# Mutating a minibinder against a required for excision 1-B domain

Target, from the Osmerus required for excision 1-B domain-containing protein: MVPTDFKALVQRFYVLQTERVEAYRLFEEGYEAYLRTGPHYDFDHYRQLVHEITLAFCGMSNEVLEIKQRLQREHARPDLAEHVDKLQEKEKQKLELTARLQLARQRAQDHPEDLSCEEQIQHIRQEIIRNRGVLSDIMQDFKYDSEESE

Starting binder, 92 residues: DEERRYRRALRHPFRNSILPMLAKARIIMTADEPLSDEDYEEIVDLVEDLLEEVDEIEDEGGEVDDDELIAAVLDLVDEAVAEALERERRRR

Predicted starting complex, target first:
Amino acid sequence: MVPTDFKALVQRFYVLQTERVEAYRLFEEGYEAYLRTGPHYDFDHYRQLVHEITLAFCGMSNEVLEIKQRLQREHARPDLAEHVDKLQEKEKQKLELTARLQLARQRAQDHPEDLSCEEQIQHIRQEIIRNRGVLSDIMQDFKYDSEESE
Amino acid sequence: DEERRYRRALRHPFRNSILPMLAKARIIMTADEPLSDEDYEEIVDLVEDLLEEVDEIEDEGGEVDDDELIAAVLDLVDEAVAEALERERRRR
């Protein structure tokens, strides 16, 4: 009973991270479709995409918080809760970088004469790559710790 | 000039979409305890008030840097979440 509850929490946590990755992929695809409608942008469709993505990210984040609290309080695993905290800090950075990239890409398309836009885009893309690596490391640490003590 | 106004108008709808989303997700990710619906909505309202001020500045011909605006939104959220959680803990 108790080991099954812990195992279920850990598996739900992994599923949520998979759903996050898929949500980012869908967001990227929708943004690229929006960007291709320029210079007469179809922002009505983009607003609907953002609404749906917001609901998804908020729902997933609420579940992550609940999982963290249960790991800490019901299963006495503050070590795993700490990994979840680290993950959430880097996921906040990922959302910020995603927004910065989208704004920079639209600015670059609207102002092709401004050569600094492309340098900004490349900088943001490098930050996203670094962020992805840290997220991967955190998930591996979580997996190792959850399996070793089980 | 007309081209510039057209592009600014388009950016207002876009910015008013992405930045509130960023703020809403940030609130939930920053809180280490669930916030009340009232506290959550109050923080969202603060962000939307900030964005309305920025829209008014740009409608009057001002310029607002996107990177500075994003930073301001995130700082506002982080400060407001911390304050809301502290208030709730003191009331318990």
């Amino acid at each position: 009973m108790v080991p099954t509850d812990f195992k279920a929490l850990v598996q739900r946590f992994y599923v949520l991270q998979t759903e996050r990755v898929e949500a980012y992929r869908l967001f990227e695809e929708g943004y690229e479709a929006y960007l291709r409608t320029g210079p007469h942008y179809d922002f009505d469709h983009y607003r609907q995409l953002v609404h749906e993505i917001t609901l998804a990210f908020c729902g997933m984040s609420n579940e992550v918080l609940e999982i963290k609290q249960r790991l800490q309080r019901e299963h006495a695993r503050p070590d795993l809760a700490e990994h979840v905290d680290k993950l959430q800090e880097k996921e906040k950075q990922k959302l910020e970088l995603t927004a910065r990239l989208q704004l920079a890409r639209q600015r670059a398309q609207d102002h092709p004469e401004d050569l600094s836009c492309e340098e900004q885009i490349q900088h943001i893309r490098q930050e996203i790559i670094r962020n992805r690596g840290v997220l991967s490391d955190i998930m591996q640490d979580f997996k190792y710790d959850s399996e070793e003590s089980e | 000039d007309e081209e510039r106004r057209y592009r600014r108008a388009l950016r207002h709808p876009f910015r008013n979409s992405i930045l509130p989303m960023l703020a809403k997700a940030r609130i939930i990710m920053t809180a280490d305890e669930p916030l009340s619906d009232e506290d959550y909505e109050e923080i969202v309202d603060l962000v939307e008030d900030l964005l309305e001020e920025v829209d008014e500045i740009e409608d009057e011909g001002g310029e607002v840097d996107d990177d500075e605006l994003i930073a301001a939104v995130l700082d506002l959220v982080d400060e407001a979440v911390a304050e809301a959680l502290e208030r709730e803990r003191r009331r318990r």

The site was mostly helical. Binder helix 1 lay across hydrophobic target residues, including Phe27, Val50, Cys58 and Leu95, while helix 3 met target Arg100, Leu103 and Arg107. All structures and outcomes here were predicted by a model, and no binding was measured.

## Helices 1 and 3

Tyr6Trp with Ile70Tyr was predicted to be strongly deleterious. Binder residue 6 lost its faint touch on target Pro39, and Tyr70 kept target Arg100 but lost Leu103. Either larger ring may have fitted poorly.

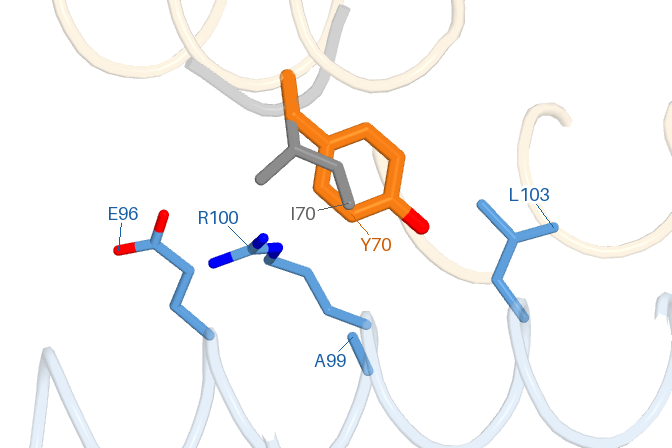
Ile70Tyr near target Arg100 and Leu103, with the old side chain gray, the new one orange and target residues blue. These views use one predicted model apiece and draw its polar contacts as dashes; the text counts only contacts that most of the models share.

Leu22Trp also had a large negative predicted effect. Leucine had touched target Leu95; tryptophan added Phe27, Thr98 and Ala99, but binder Ile18 lost Phe27. The ring probably crowded its neighbor, so extra contacts need not mean a better fit.

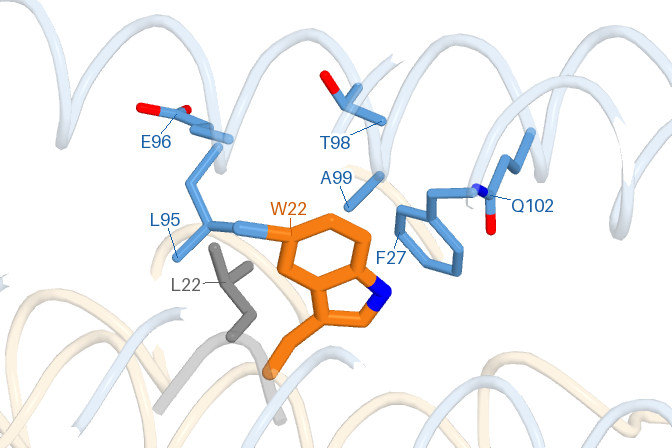
Leu22Trp near target Phe27, Leu95, Thr98 and Ala99.

## Around target Cys58

The Lys24Met, Ile28Asn design was predicted to bind more weakly. Met24 still lay against target Thr54, but Asn28 kept only Cys58, losing Ser61 and Asn62. Packing also loosened at binder Ser17, Ile18 and Pro34.

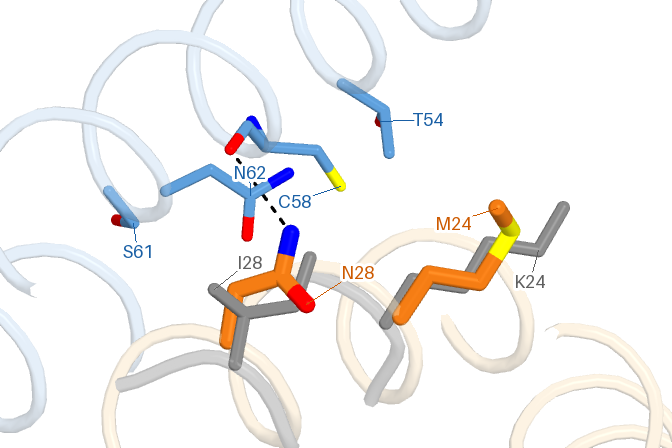
Ile28Asn and Lys24Met near target Thr54, Cys58, Ser61 and Asn62.

Ile28Leu alone was predicted to be beneficial and became the current lead. Leucine also kept only target Cys58, so the contacts did not explain the gain. One possibility is that leucine suits a helix better than β-branched isoleucine.

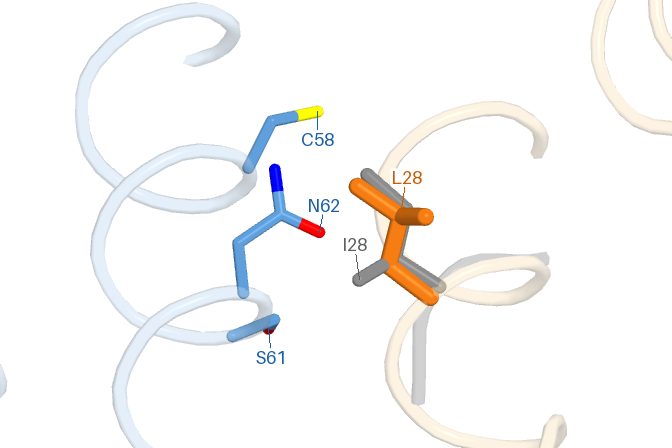
Ile28Leu near target Cys58, Ser61 and Asn62.

Combining Pro13Val, Lys24Leu, Met29Leu and Glu33Phe was predicted to be strongly deleterious. The first three positions had touched target Phe43, Thr54, Glu91 and Lys92. The model could not place this binder reliably, leaving the cause unclear.

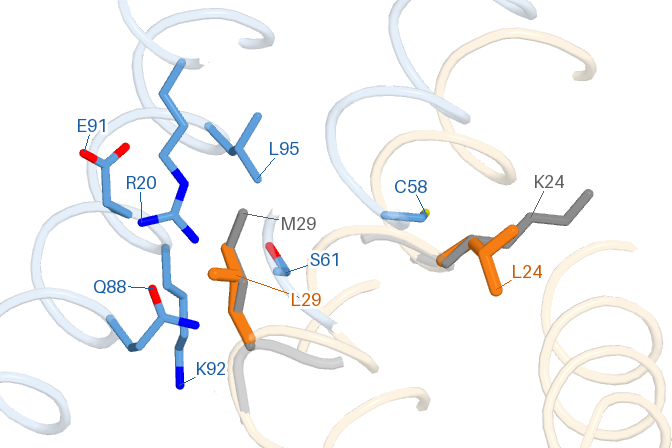
Met29Leu and Lys24Leu near target Cys58, Glu91, Lys92 and Leu95.

For Met21Asn with Leu28Asn, the predicted effect was neutral. Asn21 gave up target Phe27 and Leu95 but hydrogen-bonded to Thr54, while Asn28 retained Cys58. That bond and new salt bridges elsewhere may have offset the lost packing.

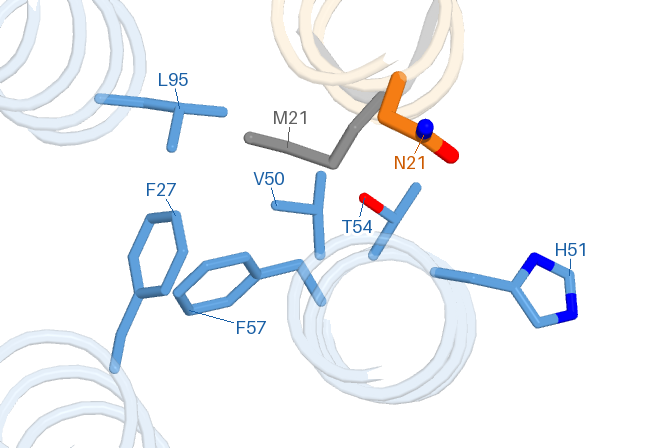
Met21Asn near target Phe27, Val50, Thr54 and Leu95.

Phe14Arg with Leu28Tyr was likewise predicted to be neutral. Phenylalanine had rested on target Ala99, Gln102 and Leu103, whereas arginine only grazed Leu103. Tyr28 added target Asn62 and binder Asp66 paired with target Arg107, perhaps compensating.

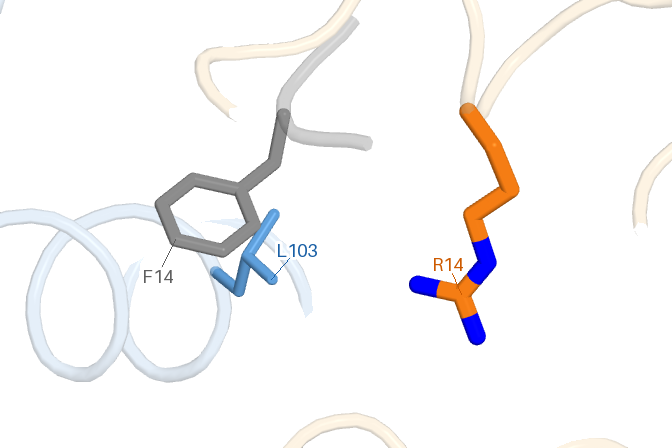
Phe14Arg near target Leu103, with the old binder laid onto the new pose.

Ala25Glu and Leu28Ser together made little predicted difference. Where alanine had scarcely reached the target, glutamate lay against Phe57 and Leu95 and hydrogen-bonded to Ser61 and the Cys58 backbone. Ser28 still met Cys58, but binder Leu10 and Pro34 lost their packing.

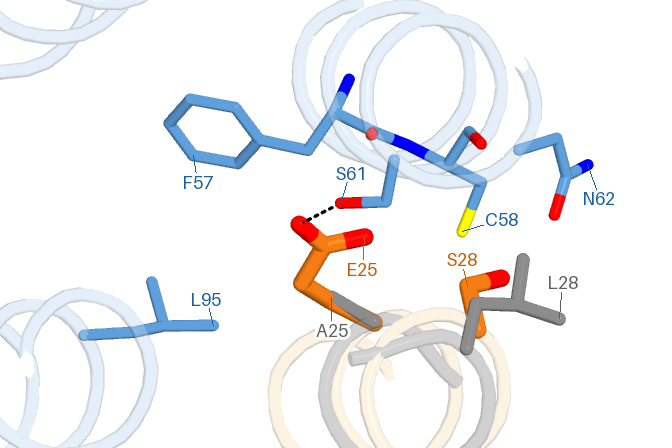
Ala25Glu and Leu28Ser near target Phe57, Cys58, Ser61 and Leu95.

## Along helix 1 and into the loop

The design with Leu10Gly, Met21Ser, Met29Leu and Tyr40Glu was predicted to be deleterious. Gly10 lost target Phe43, and Ser21 kept only Thr54. Leu29 preserved methionine's partners and residue 40 had been marginal, so the two shortened side chains were the likelier causes.

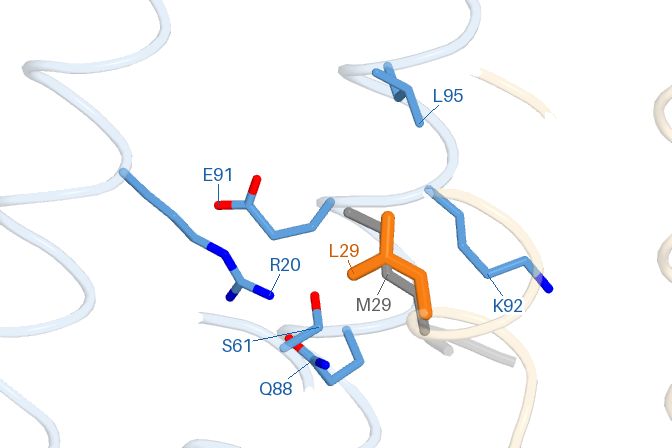
Met29Leu near target Glu91 and Lys92.

With Phe14Glu, Ala25Val, Asp32Gly and Glu33Ala, the binder was predicted to bind much more weakly. Its pose shifted: residue 14 left target Leu103 for Phe57 and Ser61, Val25 landed on Tyr46, and both loop residues disengaged. A charge on the hydrophobic face may have contributed.

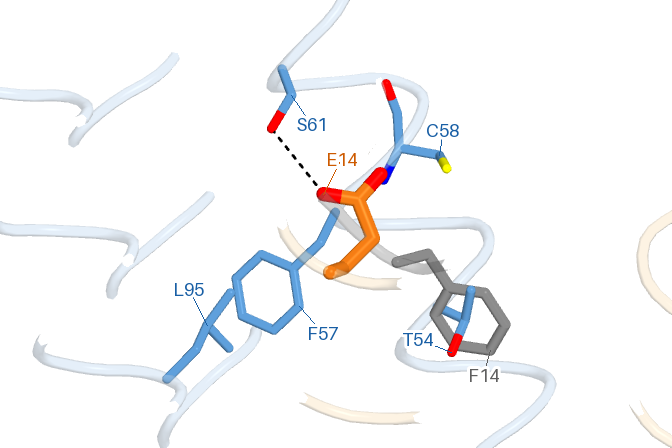
Phe14Glu near target Phe57 and Ser61, with the old binder laid onto the new pose.

The predicted effect of Thr30Val with Asp32Ser was strongly negative. Valine, lacking threonine's hydroxyl, touched target Lys92 without hydrogen-bonding to it, and residue 32 lost its backbone hydrogen bond with target Gln69. These polar links may have secured the end of helix 1.

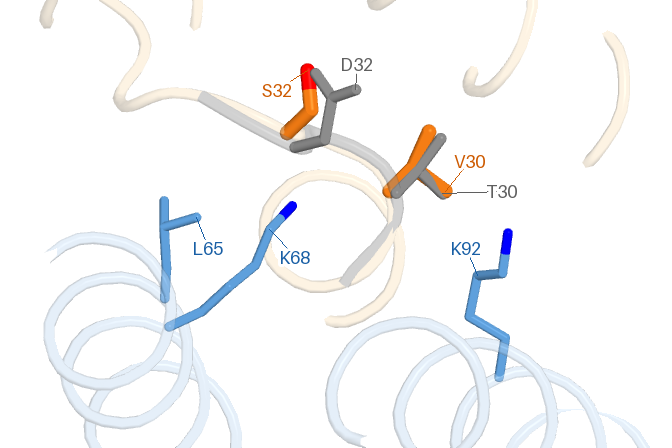
Asp32Ser and Thr30Val near target Leu65, Lys68 and Lys92.

Phe14Gln, Met21Val, Arg26Tyr and Met29Tyr were jointly predicted to be deleterious. Tyr26 removed a positive charge beside target Lys92, and Tyr29 spread onto Arg20, Ser61 and Leu95. However, Val21 lost target Phe27 and Leu95, and Gln14 traded Ala99 and Gln102 for Tyr46 and Gln106. Weaker hydrophobic packing may have outweighed the gains.

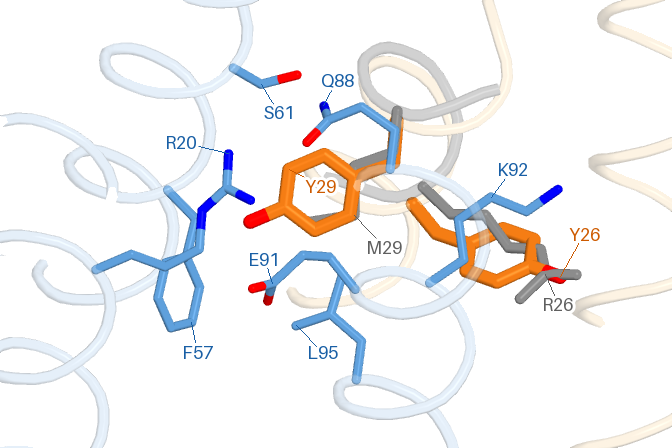
Met29Tyr and Arg26Tyr near target Arg20, Ser61, Lys92 and Leu95.

## The face around target Leu103

Arg11Phe with Ile18Leu was predicted to bind more tightly and became the current lead. Arginine had made no lasting contact, whereas Phe11 lay against target Leu103, Gln106 and Arg107. Residue 18 moved from target Phe27 to Ala99, Gln102 and Leu103. Covering Leu103 with nonpolar side chains plausibly helped, though neither mutation was tried alone.

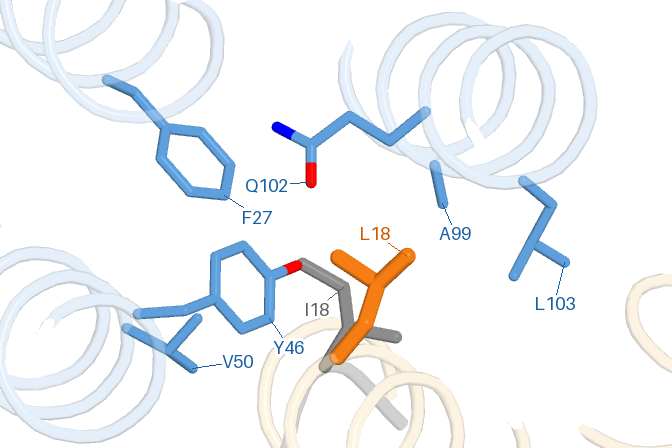
Ile18Leu near target Phe27, Ala99, Gln102 and Leu103.

For Phe11Arg, Pro13Gly, Leu18Val and Ile70Val, the predicted effect was negative. Residues 11, 18 and 70 all left target Leu103, consistent with that patch mattering, and Gly13 only brushed target Phe43.

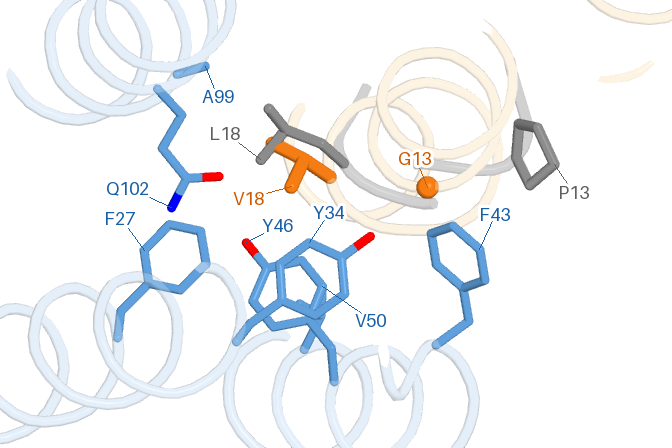
Leu18Val and Pro13Gly near target Phe43, Tyr46 and Ala99.

The Glu3Thr, Phe11Met, Arg15Phe and Asp32Leu design was predicted to be deleterious. Thr3 lost a hydrogen bond to target His111, and the backbone bond of residue 32 moved from target Gln69 to Lys68. Neither Met11 nor Phe15 held target Leu103, suggesting that hydrophobicity alone was insufficient.

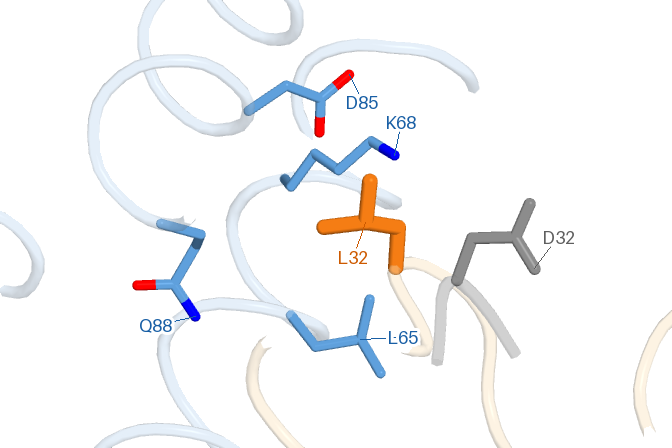
Asp32Leu near target Leu65 and Lys68.

## Target Lys92, Arg100 and Ser61

Thr30Gln was predicted to be neutral. Threonine now only skimmed target Lys92, and the longer glutamine hydrogen-bonded to it. Binder Glu33 lost its links to target Gln69 and Arg73, possibly cancelling the gain.

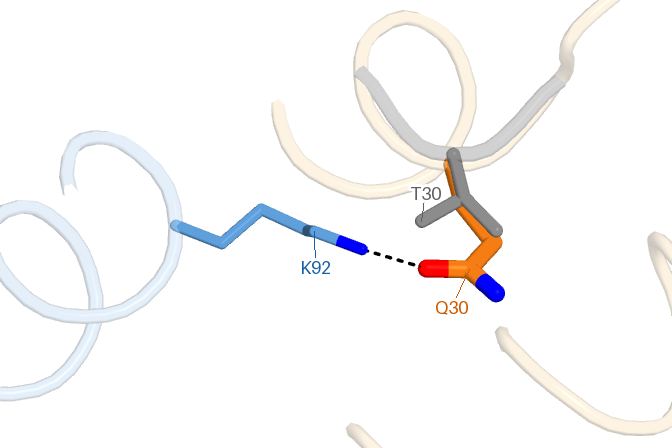
Thr30Gln near target Lys92.

Leu28Val with Ile70Val left predicted binding about the same. Val28 added target Ser61 and Asn62 to Cys58, while Val70 kept Arg100 but withdrew from Glu96, Ala99 and Leu103.

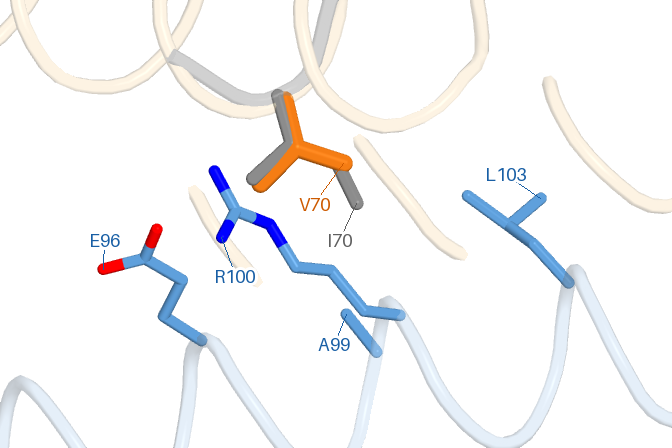
Ile70Val near target Glu96, Ala99, Arg100 and Leu103.

Pro13Ala, Ala25Asp, Asp55Asn and Ile70Val together were predicted to be beneficial, and were kept. Ala13 retained target Phe43, and Asp25 filled the space by Phe57 and Leu95 while hydrogen-bonding to Ser61. Residue 55 stayed off the interface, and Val70 again held only Arg100. Removing a helical proline or adding the hydrogen bond may have helped, but neither was isolated.

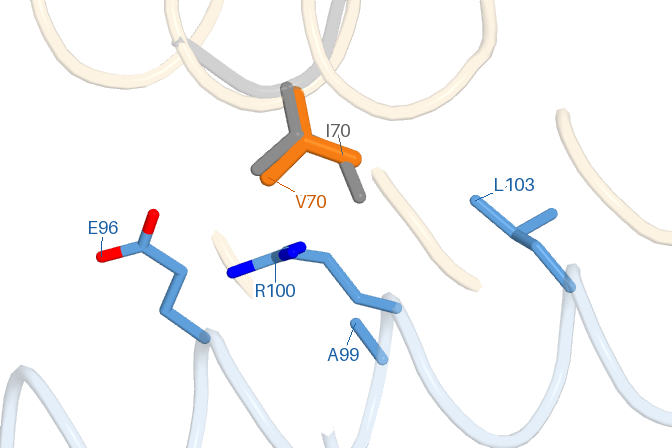
Ile70Val beside target Glu96, Ala99, Arg100 and Leu103.

## The whole interface

That design was the best overall, carrying Arg11Phe, Pro13Ala, Ile18Leu, Ala25Asp, Ile28Leu, Asp55Asn and Ile70Val. It was predicted to bind much more tightly than the start, with a confidently modelled interface.

Final binder: DEERRYRRALFHAFRNSLLPMLAKDRILMTADEPLSDEDYEEIVDLVEDLLEEVNEIEDEGGEVDDDELVAAVLDLVDEAVAEALERERRRR

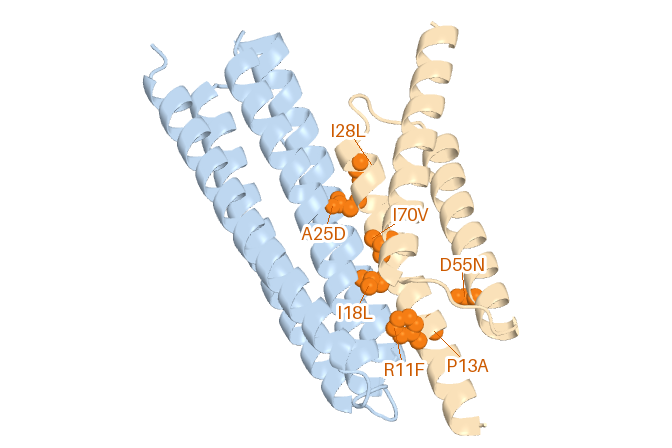
The final complex, with the target pale blue, the binder pale orange and side chains that differ from the start as orange spheres.

The predictions favored a largely hydrophobic face on binder helix 1: Phe11, Phe14 and Leu18 around target Leu103, Leu10 on target Phe43, and Met21 and Leu22 by target Leu95. Leucine was preferred at binder position 28, although several substitutes were tolerated in combination.

Polar contacts completed the favored interface. Binder Asp25 bonded to target Ser61, Thr30 to target Lys92, and the Asp32 backbone to target Gln69, while binder Asp66 and Asp67 paired with target Arg107 and Arg100.

The predictions argued most directly against tryptophan at binder position 22. More tentatively, since these mutations came in groups, they disfavored tyrosine at 70, serine or valine at 21, losing Phe11, and replacing Asp32.